A tryptophan, second from the end of the target chain, marks one edge of this site. The target is a chalcone synthase from Actinomycetes, possibly a single domain of it, and the site takes in its last strand, neighboring helices and a leucine-bearing loop. Nothing here is measured in a lab: the structures are predicted, and a model judges each effect.

Target sequence: MVEQYLGNDVTTFLASHGLSTTDVGAWVTHPGGPKIINAITETLDLSPQALELTWRSLGEIGNLSSASVLHVLRDTIAKPPPSGSPGLMIAMGPGFCSELVLLRWH

Starting minibinder, 88 residues: HNYTDEELYEAGEARYEELKRRYPGYEVLPLLVRVRDENGERPYPYPLFFFLPKSISEEEKRKAKEANEEVQEELRKNGNIEFIHVSR

Predicted starting complex, target first:
């Protein structure tokens, strides 16, 4: 349910910047749990590797609410996508609120 | 984009305090970023806010705060990542 609304929100947000999900070089996605991460992967048709750092963060520290996405962001900065790549941060907090942040590496 | 940096910091402080009152079971972690203005000419300061449950262990809190500090340091040291737009 939440994942279905998120998929539409993500595609709409990216399209407003002229982007599709295939343009995104780095996904900084909230590590909400295996079912949620799998649902996001499926809904957005992501490669198996796209959420690698999200899975790693889930395994290392679990779901600590939206602050967990900072762990994913730190690791993404340390292993950045190619220069010029857009990135998308998906933060999820209390009350099922979500926040989308468009990033770009140079 | 008519706001000065000082006015944006003051608004961010007010929002920080509001979020703390609204979600008392959570610690609020700010991440100050610079977002490109609508025409891309000058970045402006923008606080992002992340939530950390107060009920977690001190070790988990330390790891989350350490990650935030590392991100802040990287953002200060170099500009190879740009924040373009934050959804509401």
């Amino acid at each position: 349910m939440v994942e279905q609304y998120l998929g539409n929100d993500v595609t709409t947000f990216l399209a407003s910047h002229g982007l599709s999900t295939t343009d995104v070089g780095a996904w900084v996605t909230h590590p909400g749990g295996p079912k949620i991460i799998n649902a996001i992967t499926e809904t957005l048709d992501l490669s198996p590797q796209a959420l690698e750092l999200t899975w790693r963060s889930l395994g290392e520290i679990g779901n600590l609410s939206s602050a967990s996405v900072l762990h994913v962001l730190r690791d993404t900065i340390a292993k950045p996508p190619p220069s010029g790549s857009p990135g998308l941060m998906i933060a999820m907090g209390p009350g099922f609120c979500s926040e989308l942040v468009l990033l770009r590496w140079h | 984009h008519n706001y000065t940096d000082e006015e944006l910091y003051e608004a961010g402080e007010a929002r920080y305090e509001e979020l703390k009152r609204r979600y008392p079971g959570y610690e609020v972690l700010p991440l100050l970023v610079r977002v490109r203005d609508e025409n891309g000419e000058r970045p402006y300061p923008y606080p992002l806010f992340f939530f950390l449950p107060k009920s977690i262990s001190e070790e988990e809190k330390r790891k989350a705060k350490e990650a935030n500090e590392e991100v802040q340091e990287e953002l200060r040291k170099n500009g190879n990542i740009e924040f373009i737009h934050v959804s509401r």

Every change is to the binder and is made on the running best, initially this design.

## Trial 1: Position 50

Changing phenylalanine 50 to isoleucine greatly reduces predicted binding. From the binder's fourth strand, Phe50 reaches target Ser66, Ala67, Val69, Leu70 and Met89, whereas isoleucine reaches only Ala67 and Leu70. Binder Phe51 also loses its backbone hydrogen bonds to target Ser66 and Ala67. The ring probably both fills this hydrophobic patch and seats the strand.

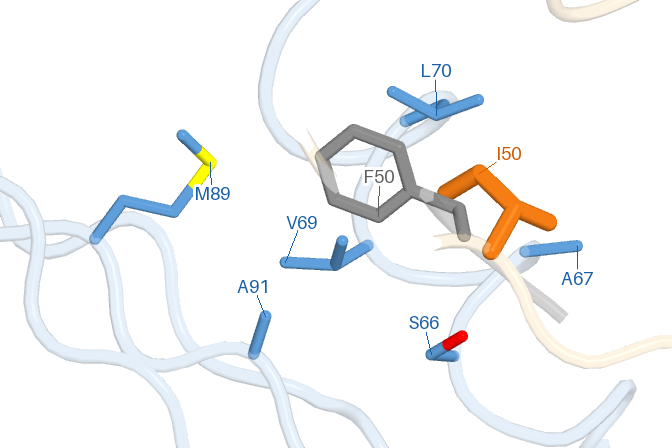
Phenylalanine 50 (gray) to isoleucine (orange), with target residues including Ala67, Leu70 and Met89 in blue. Here and below, any dashes link polar atoms that lie close in one sampled model; the text goes by what most predictions agree on, which may be fewer bonds.

## Trial 2: Positions 26 and 49

Tyrosine 26 to isoleucine, with phenylalanine 49 to tyrosine, scores below the running best. Position 26 loses its contact with target Pro94, as does binder Tyr23, and position 49 gives up a glancing contact with target Glu99. Aromatic rings stack well on proline, which may explain the cost, but neither change is isolated.

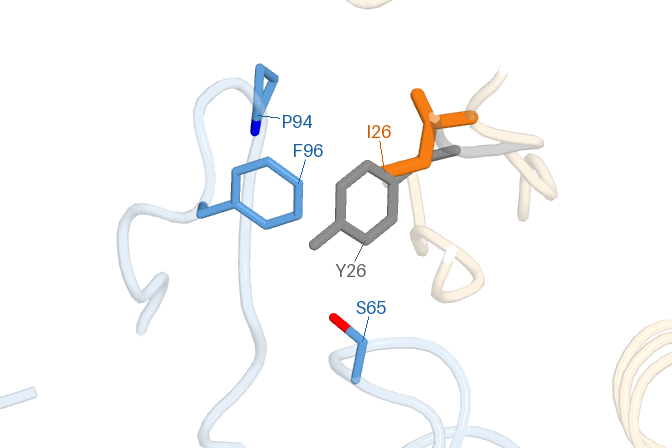
Tyrosine 26 to isoleucine, with target Ser65, Pro94 and Phe96.

## Trial 3: Position 81

Isoleucine 81 to leucine leaves predicted binding essentially unchanged. In the binder's fifth strand, Ile81 rests on target Trp105, and leucine adds target Ile77 and Leu103. The wider reach brings no evident benefit, so the starting design stays.

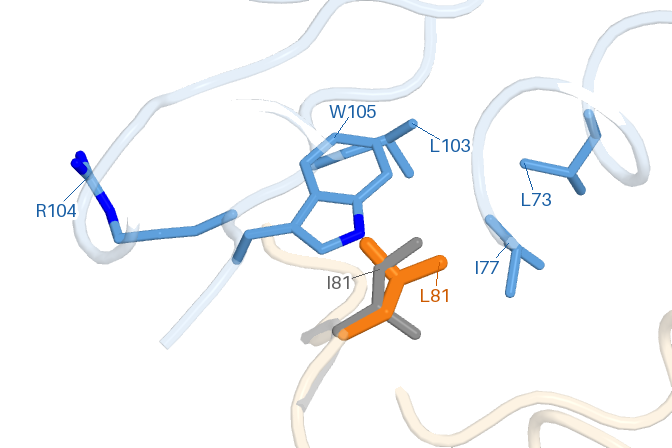
Isoleucine 81 to leucine, with target Ile77, Leu103 and Trp105.

## Trial 4: Position 60

Glutamate 60 to lysine improves predicted binding and is carried forward. Both side chains lie against target Leu64 from the binder's second helix, so the contacts don't explain the gain. A positive charge may suit a region that includes the target's own Glu60, though no salt bridge appears.

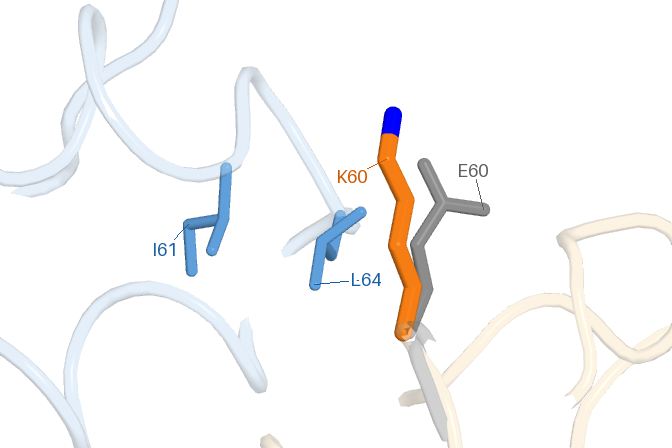
Glutamate 60 to lysine, with target Ile61 and Leu64.

## Trial 5: Position 83

Phenylalanine 83 to histidine is predicted to be very harmful. Phe83, in the fifth strand, covers target Val101 and Leu103, which histidine only grazes. Next door, binder Ile84 loses its backbone hydrogen bonding to target Leu102 and its packing against Leu102 and Arg104. A smaller, polar ring seems a poor match for this greasy surface, loosening the strand pairing too.

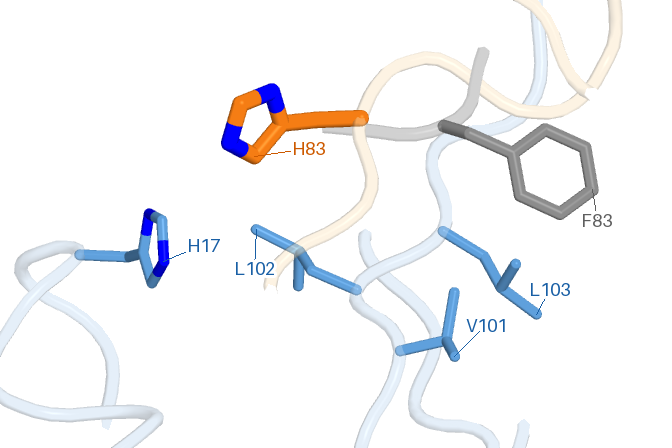
Phenylalanine 83 to histidine, with target His17, Val101, Leu102 and Leu103.

## Trial 6: Position 81

Isoleucine 81 to leucine, now alongside binder Lys60, scores level with the running best and is not kept. Here isoleucine touches target Leu103 and Trp105, while leucine touches Ile77 and Trp105. It looks like an even trade of hydrophobic partners.

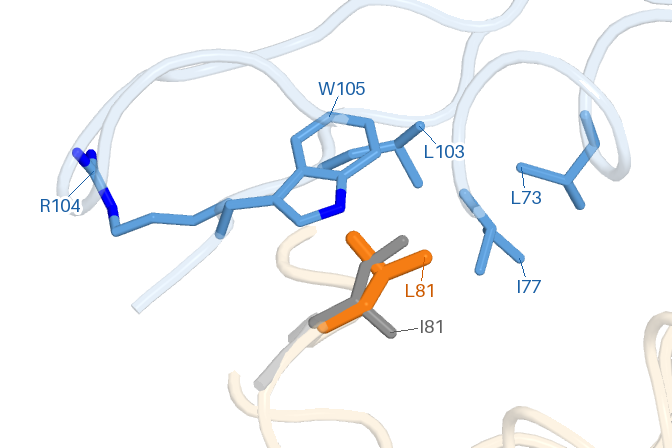
Isoleucine 81 to leucine, beside target Ile77, Leu103 and Trp105.

## Trial 7: Positions 56 and 81

With isoleucine 56 to alanine and isoleucine 81 to leucine together, predicted affinity increases, and both are carried forward. Loop position 56 largely withdraws from target Leu64, and Leu81 makes the same trade as before. The second helix gains contacts: binder Lys60 and Lys63 meet target Ile61, and binder Ala67 meets target Arg74. Since Leu81 alone is neutral, Ala56 appears to matter, by itself or in combination, perhaps by letting that helix settle closer.

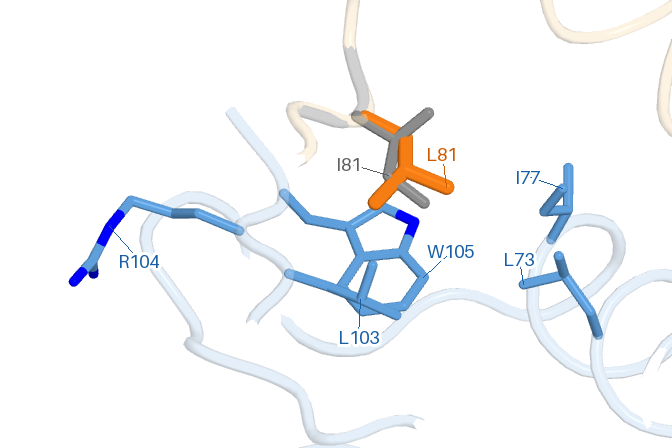
Isoleucine 81 to leucine, among target Leu73, Ile77, Leu103 and Trp105.

## Trial 8: Position 25

Glycine 25 to aspartate is predicted to be harmless, but offers no gain and is dropped. Neither residue holds a contact with the target from this loop. Farther off, binder Ile84 and His85 lose some packing without apparent cost.

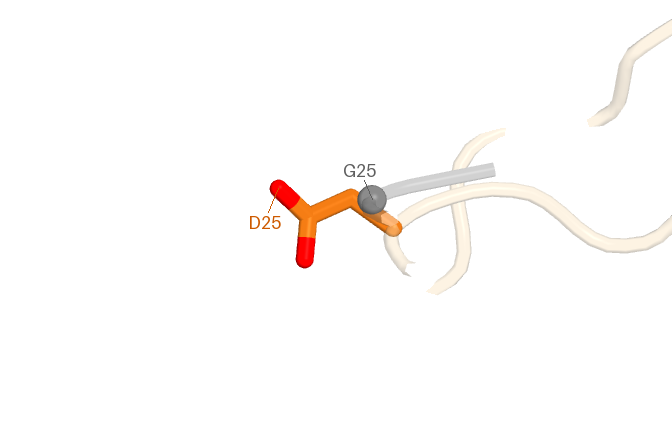
Glycine 25 to aspartate, with no target residue near enough to show.

## Trial 9: Positions 10 and 23

Glutamate 10 to lysine plus tyrosine 23 to histidine leaves predicted binding about the same, and neither is kept. Position 10, in the first helix, has no lasting target contact either way. His23 lies against target Pro94 as the tyrosine does, suggesting that another ring can serve in this loop.

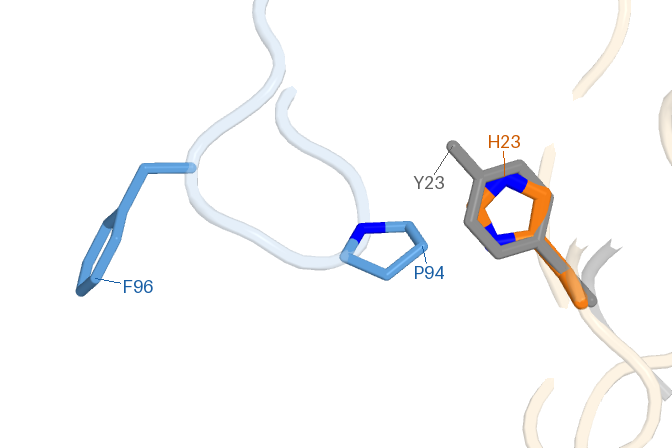
Tyrosine 23 to histidine, with target Pro94 and Phe96.

## Trial 10: Positions 29 and 87

Leucine 29 to phenylalanine and serine 87 to glutamate make the design less likely to bind, by the model. In the first strand, Phe29 keeps target Leu70 and adds target Ala67, while binder Phe51 loses a backbone hydrogen bond to target Ser66. Near the binder's end, Glu87 retains backbone pairing with target Leu100 but loses serine's packing and additional hydrogen bond there. Either crowding by the ring or a charge beside hydrophobic residues could be responsible.

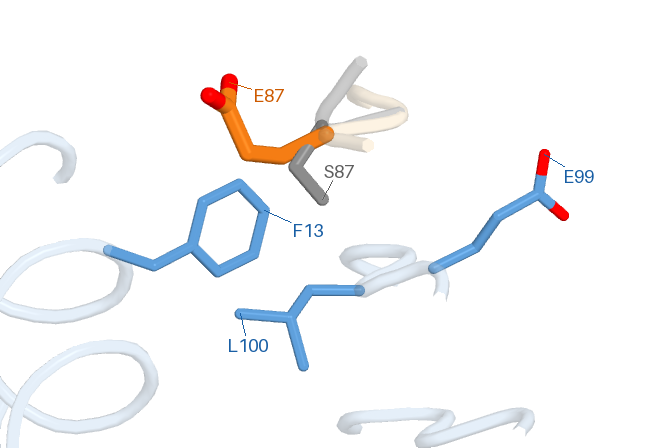
Serine 87 to glutamate, with target Phe13, Glu99 and Leu100.

## Trial 11: Positions 23 and 87

Tyrosine 23 to phenylalanine with serine 87 to phenylalanine scores about even with the running best, which stays. Phe23 keeps target Pro94 and adds Cys97. Phe87 preserves the packing against target Phe13 and Leu100, along with the backbone pairing. Neither original hydroxyl seems essential, although the two changes could offset each other.

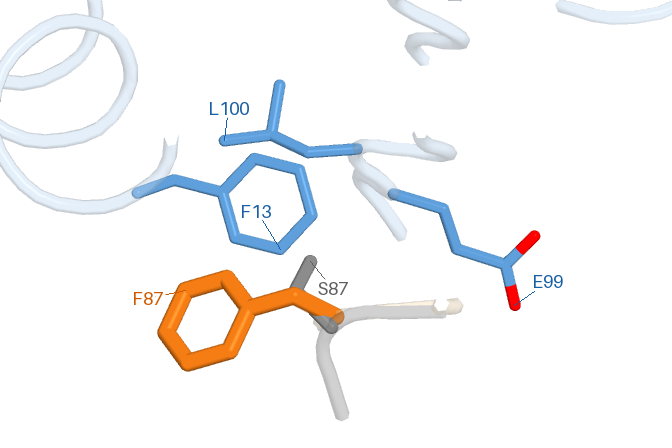
Serine 87 to phenylalanine, with target Phe13, Glu99 and Leu100.

## Trial 12: Position 85

Histidine 85 to serine leaves predicted affinity about unchanged and is not adopted. This fifth-strand position stops packing against target His17, yet still hydrogen bonds to it, touches target Phe13 and pairs with the backbone of target Leu102. A small polar residue apparently does enough.

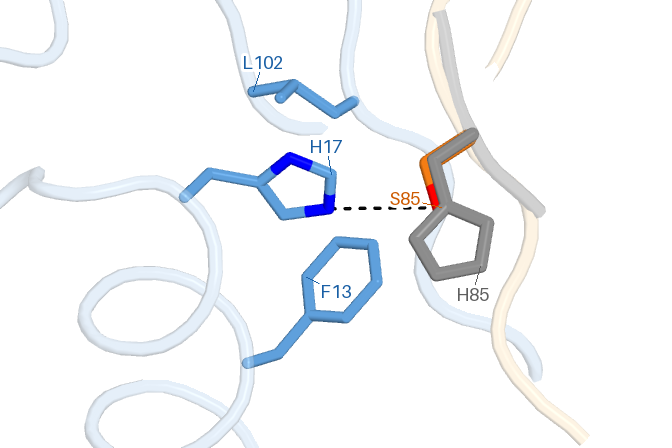
Histidine 85 to serine, with target Phe13, His17 and Leu102.

## Trial 13: Position 32

Leucine 32 to tyrosine is predicted to be helpful and joins the running best. Neither side chain makes a stable target contact from this loop. However, binder Arg36, in the second strand, now lies against target His106 and hydrogen bonds to it, so the effect may be indirect.

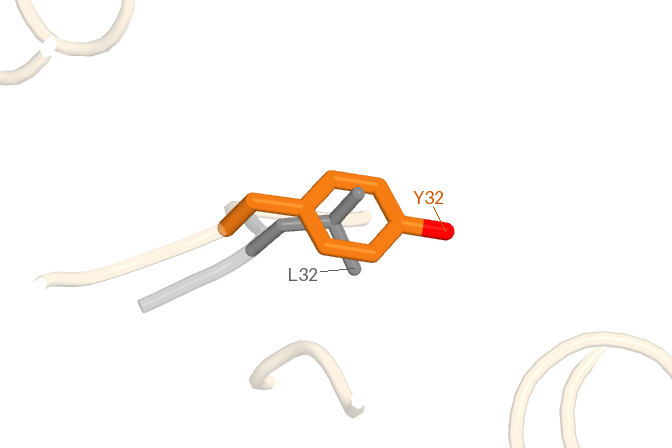
Leucine 32 to tyrosine, with no target residue near enough to show.

## Trial 14: Positions 26 and 85

Tyrosine 26 to tryptophan with histidine 85 to glutamine scores far below the running best. Trp26 keeps target Pro94 and gains Ser65, which binder Pro53 loses. Gln85 keeps its packing and backbone pairing but lacks the hydrogen bond to target His17 that both histidine and serine make. The larger ring may intrude, or the missing bond may matter; this pair cannot tell us which.

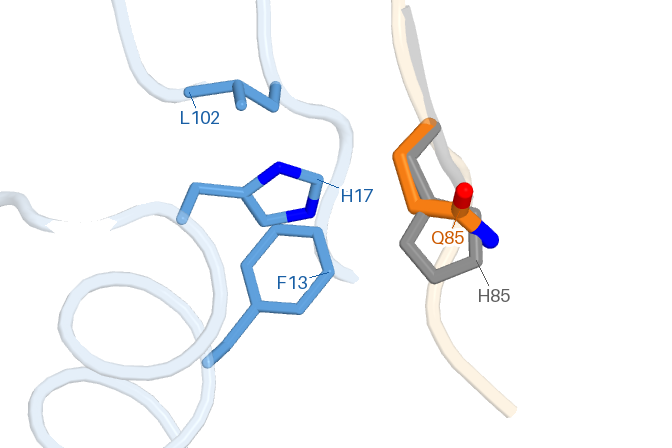
Histidine 85 to glutamine, with target Phe13, His17 and Leu102.

## Trial 15: Position 60

On changing lysine 60 to tyrosine, predicted affinity decreases sharply. Tyrosine touches the same target residues, Ile61 and Leu64, while binder Leu29 slips off target Leu70. The local contacts don't account for so large a drop; lysine's charge or flexibility may be what is missed.

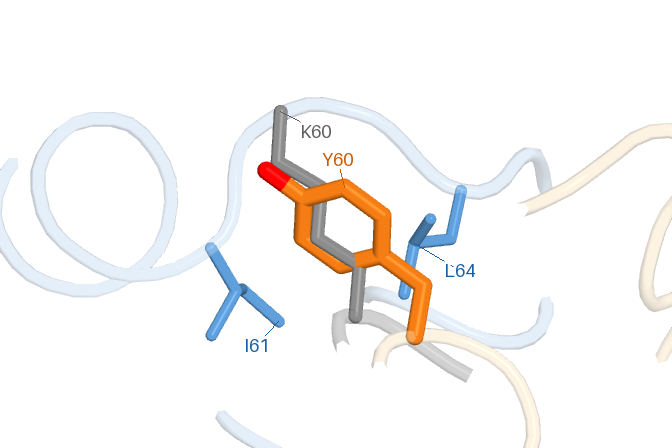
Lysine 60 to tyrosine, with target Ile61 and Leu64.

## Trial 16: Positions 52 and 71

Leucine 52 to isoleucine and valine 71 to glutamate make binding far less likely, by the model. Beforehand, Leu52 in the fourth strand touches target Leu64 and Ala67, and Val71 in the second helix sits among target Leu73, Arg74 and Ile77. The variant cannot be placed reliably, so its contacts are unknown. Burying a carboxylate is a plausible cause, but the altered branching at 52 could contribute.

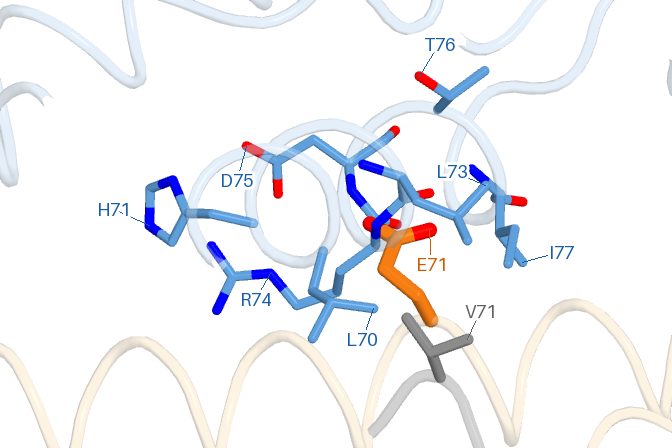
Valine 71 to glutamate, overlaid on the earlier design's pose, with target Leu73, Arg74 and Ile77.

## Trial 17: Position 81

Leucine 81 to asparagine greatly reduces predicted binding. Packing against target Ile77 and Trp105 disappears. Asn81 takes over from binder Asn80 in pairing with target His106, and binder Glu82 loses its pairing with target Arg104. The strand seems to slip out of register without a hydrophobic anchor, which either leucine or isoleucine supplies.

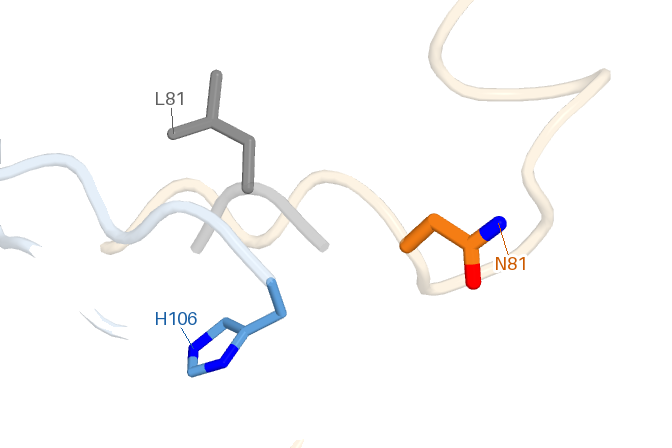
Leucine 81 to asparagine, with the earlier binder overlaid on the new pose beside target His106.

## Trial 18: Position 60

Lysine 60 to threonine is predicted to be strongly harmful. Target Ile61 and Leu64 remain in contact, so local packing again offers no explanation. Elsewhere, binder Arg36 loses its hydrogen bond to target His106. Threonine is a poor helix former, but what it shares with glutamate and tyrosine is the lack of a positive charge, the simpler inference.

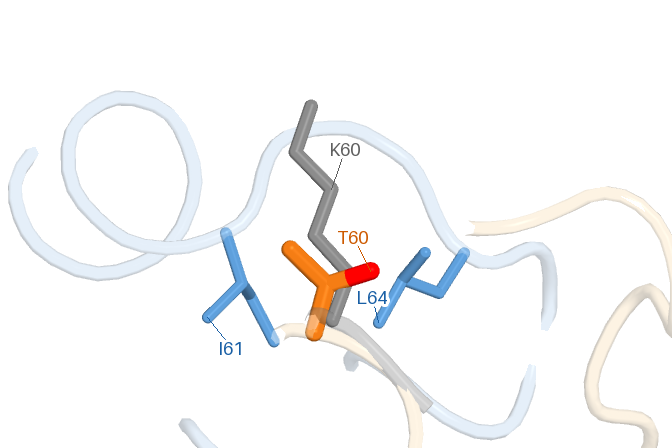
Lysine 60 to threonine, with target Ile61 and Leu64.

## Trial 19: Positions 26 and 67

With tyrosine 26 to leucine and alanine 67 to leucine, predicted affinity decreases steeply. Leu26 only brushes target Pro94, while Leu67 keeps alanine's partners, target His71 and Arg74. Binder Leu29 and Arg36 lose their target contacts. Either the missing ring or extra bulk under the second helix could be to blame.

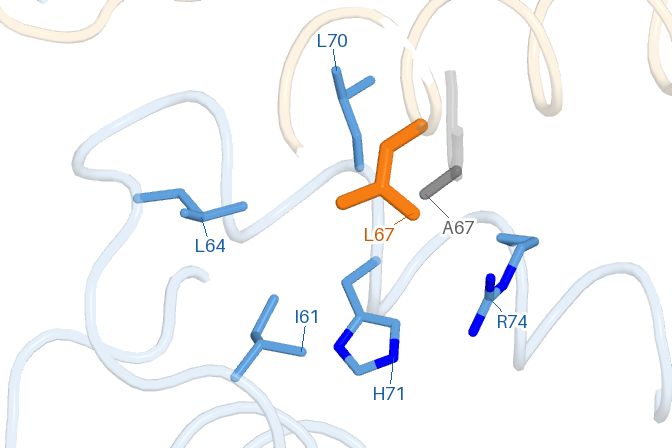
Alanine 67 to leucine, with target Leu70, His71 and Arg74.

## The resulting design

The overall best is the design from trial 13, carrying Tyr32, Ala56, Lys60 and Leu81. It scores far above the start, and its interface is predicted with confidence.

Final sequence: HNYTDEELYEAGEARYEELKRRYPGYEVLPLYVRVRDENGERPYPYPLFFFLPKSASEEKKRKAKEANEEVQEELRKNGNLEFIHVSR

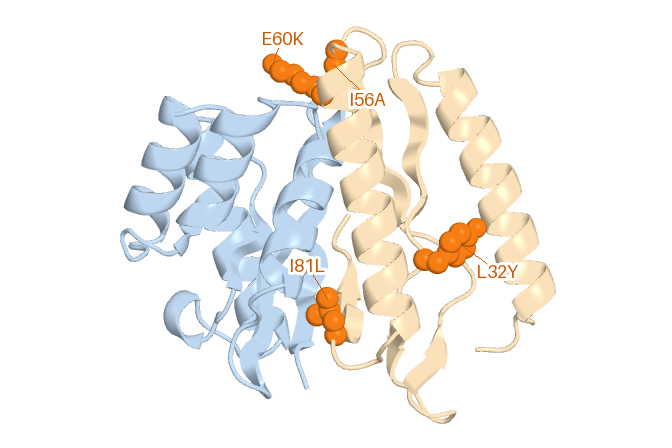
The whole final complex, with the target pale blue, the binder pale orange and side chains that differ from the start as orange spheres.

## What this target wants

The predictions favor a binder whose fifth strand pairs with the target backbone from Leu100 to His106, anchored by leucine or isoleucine at binder position 81 and phenylalanine at 83. They also favor binder Phe50 against target Leu70 and Met89, with binder Phe51 making backbone hydrogen bonds alongside. On the second helix, lysine is the best residue tried at 60. Alanine at 56, paired with Leu81, and tyrosine at 32 appear to help indirectly.

Paired changes suggest, less firmly, keeping binder Tyr26 on target Pro94, a small residue at binder position 67, leucine at 52 and a hydrophobe at 71. There is some latitude: other rings at 23, serine at 85 and phenylalanine at 87 appear tolerated. The predictions disfavor polar residues at 81 or 83, a smaller branched residue at 50, the loss of lysine at 60 and, tentatively, glutamate at 71 or 87.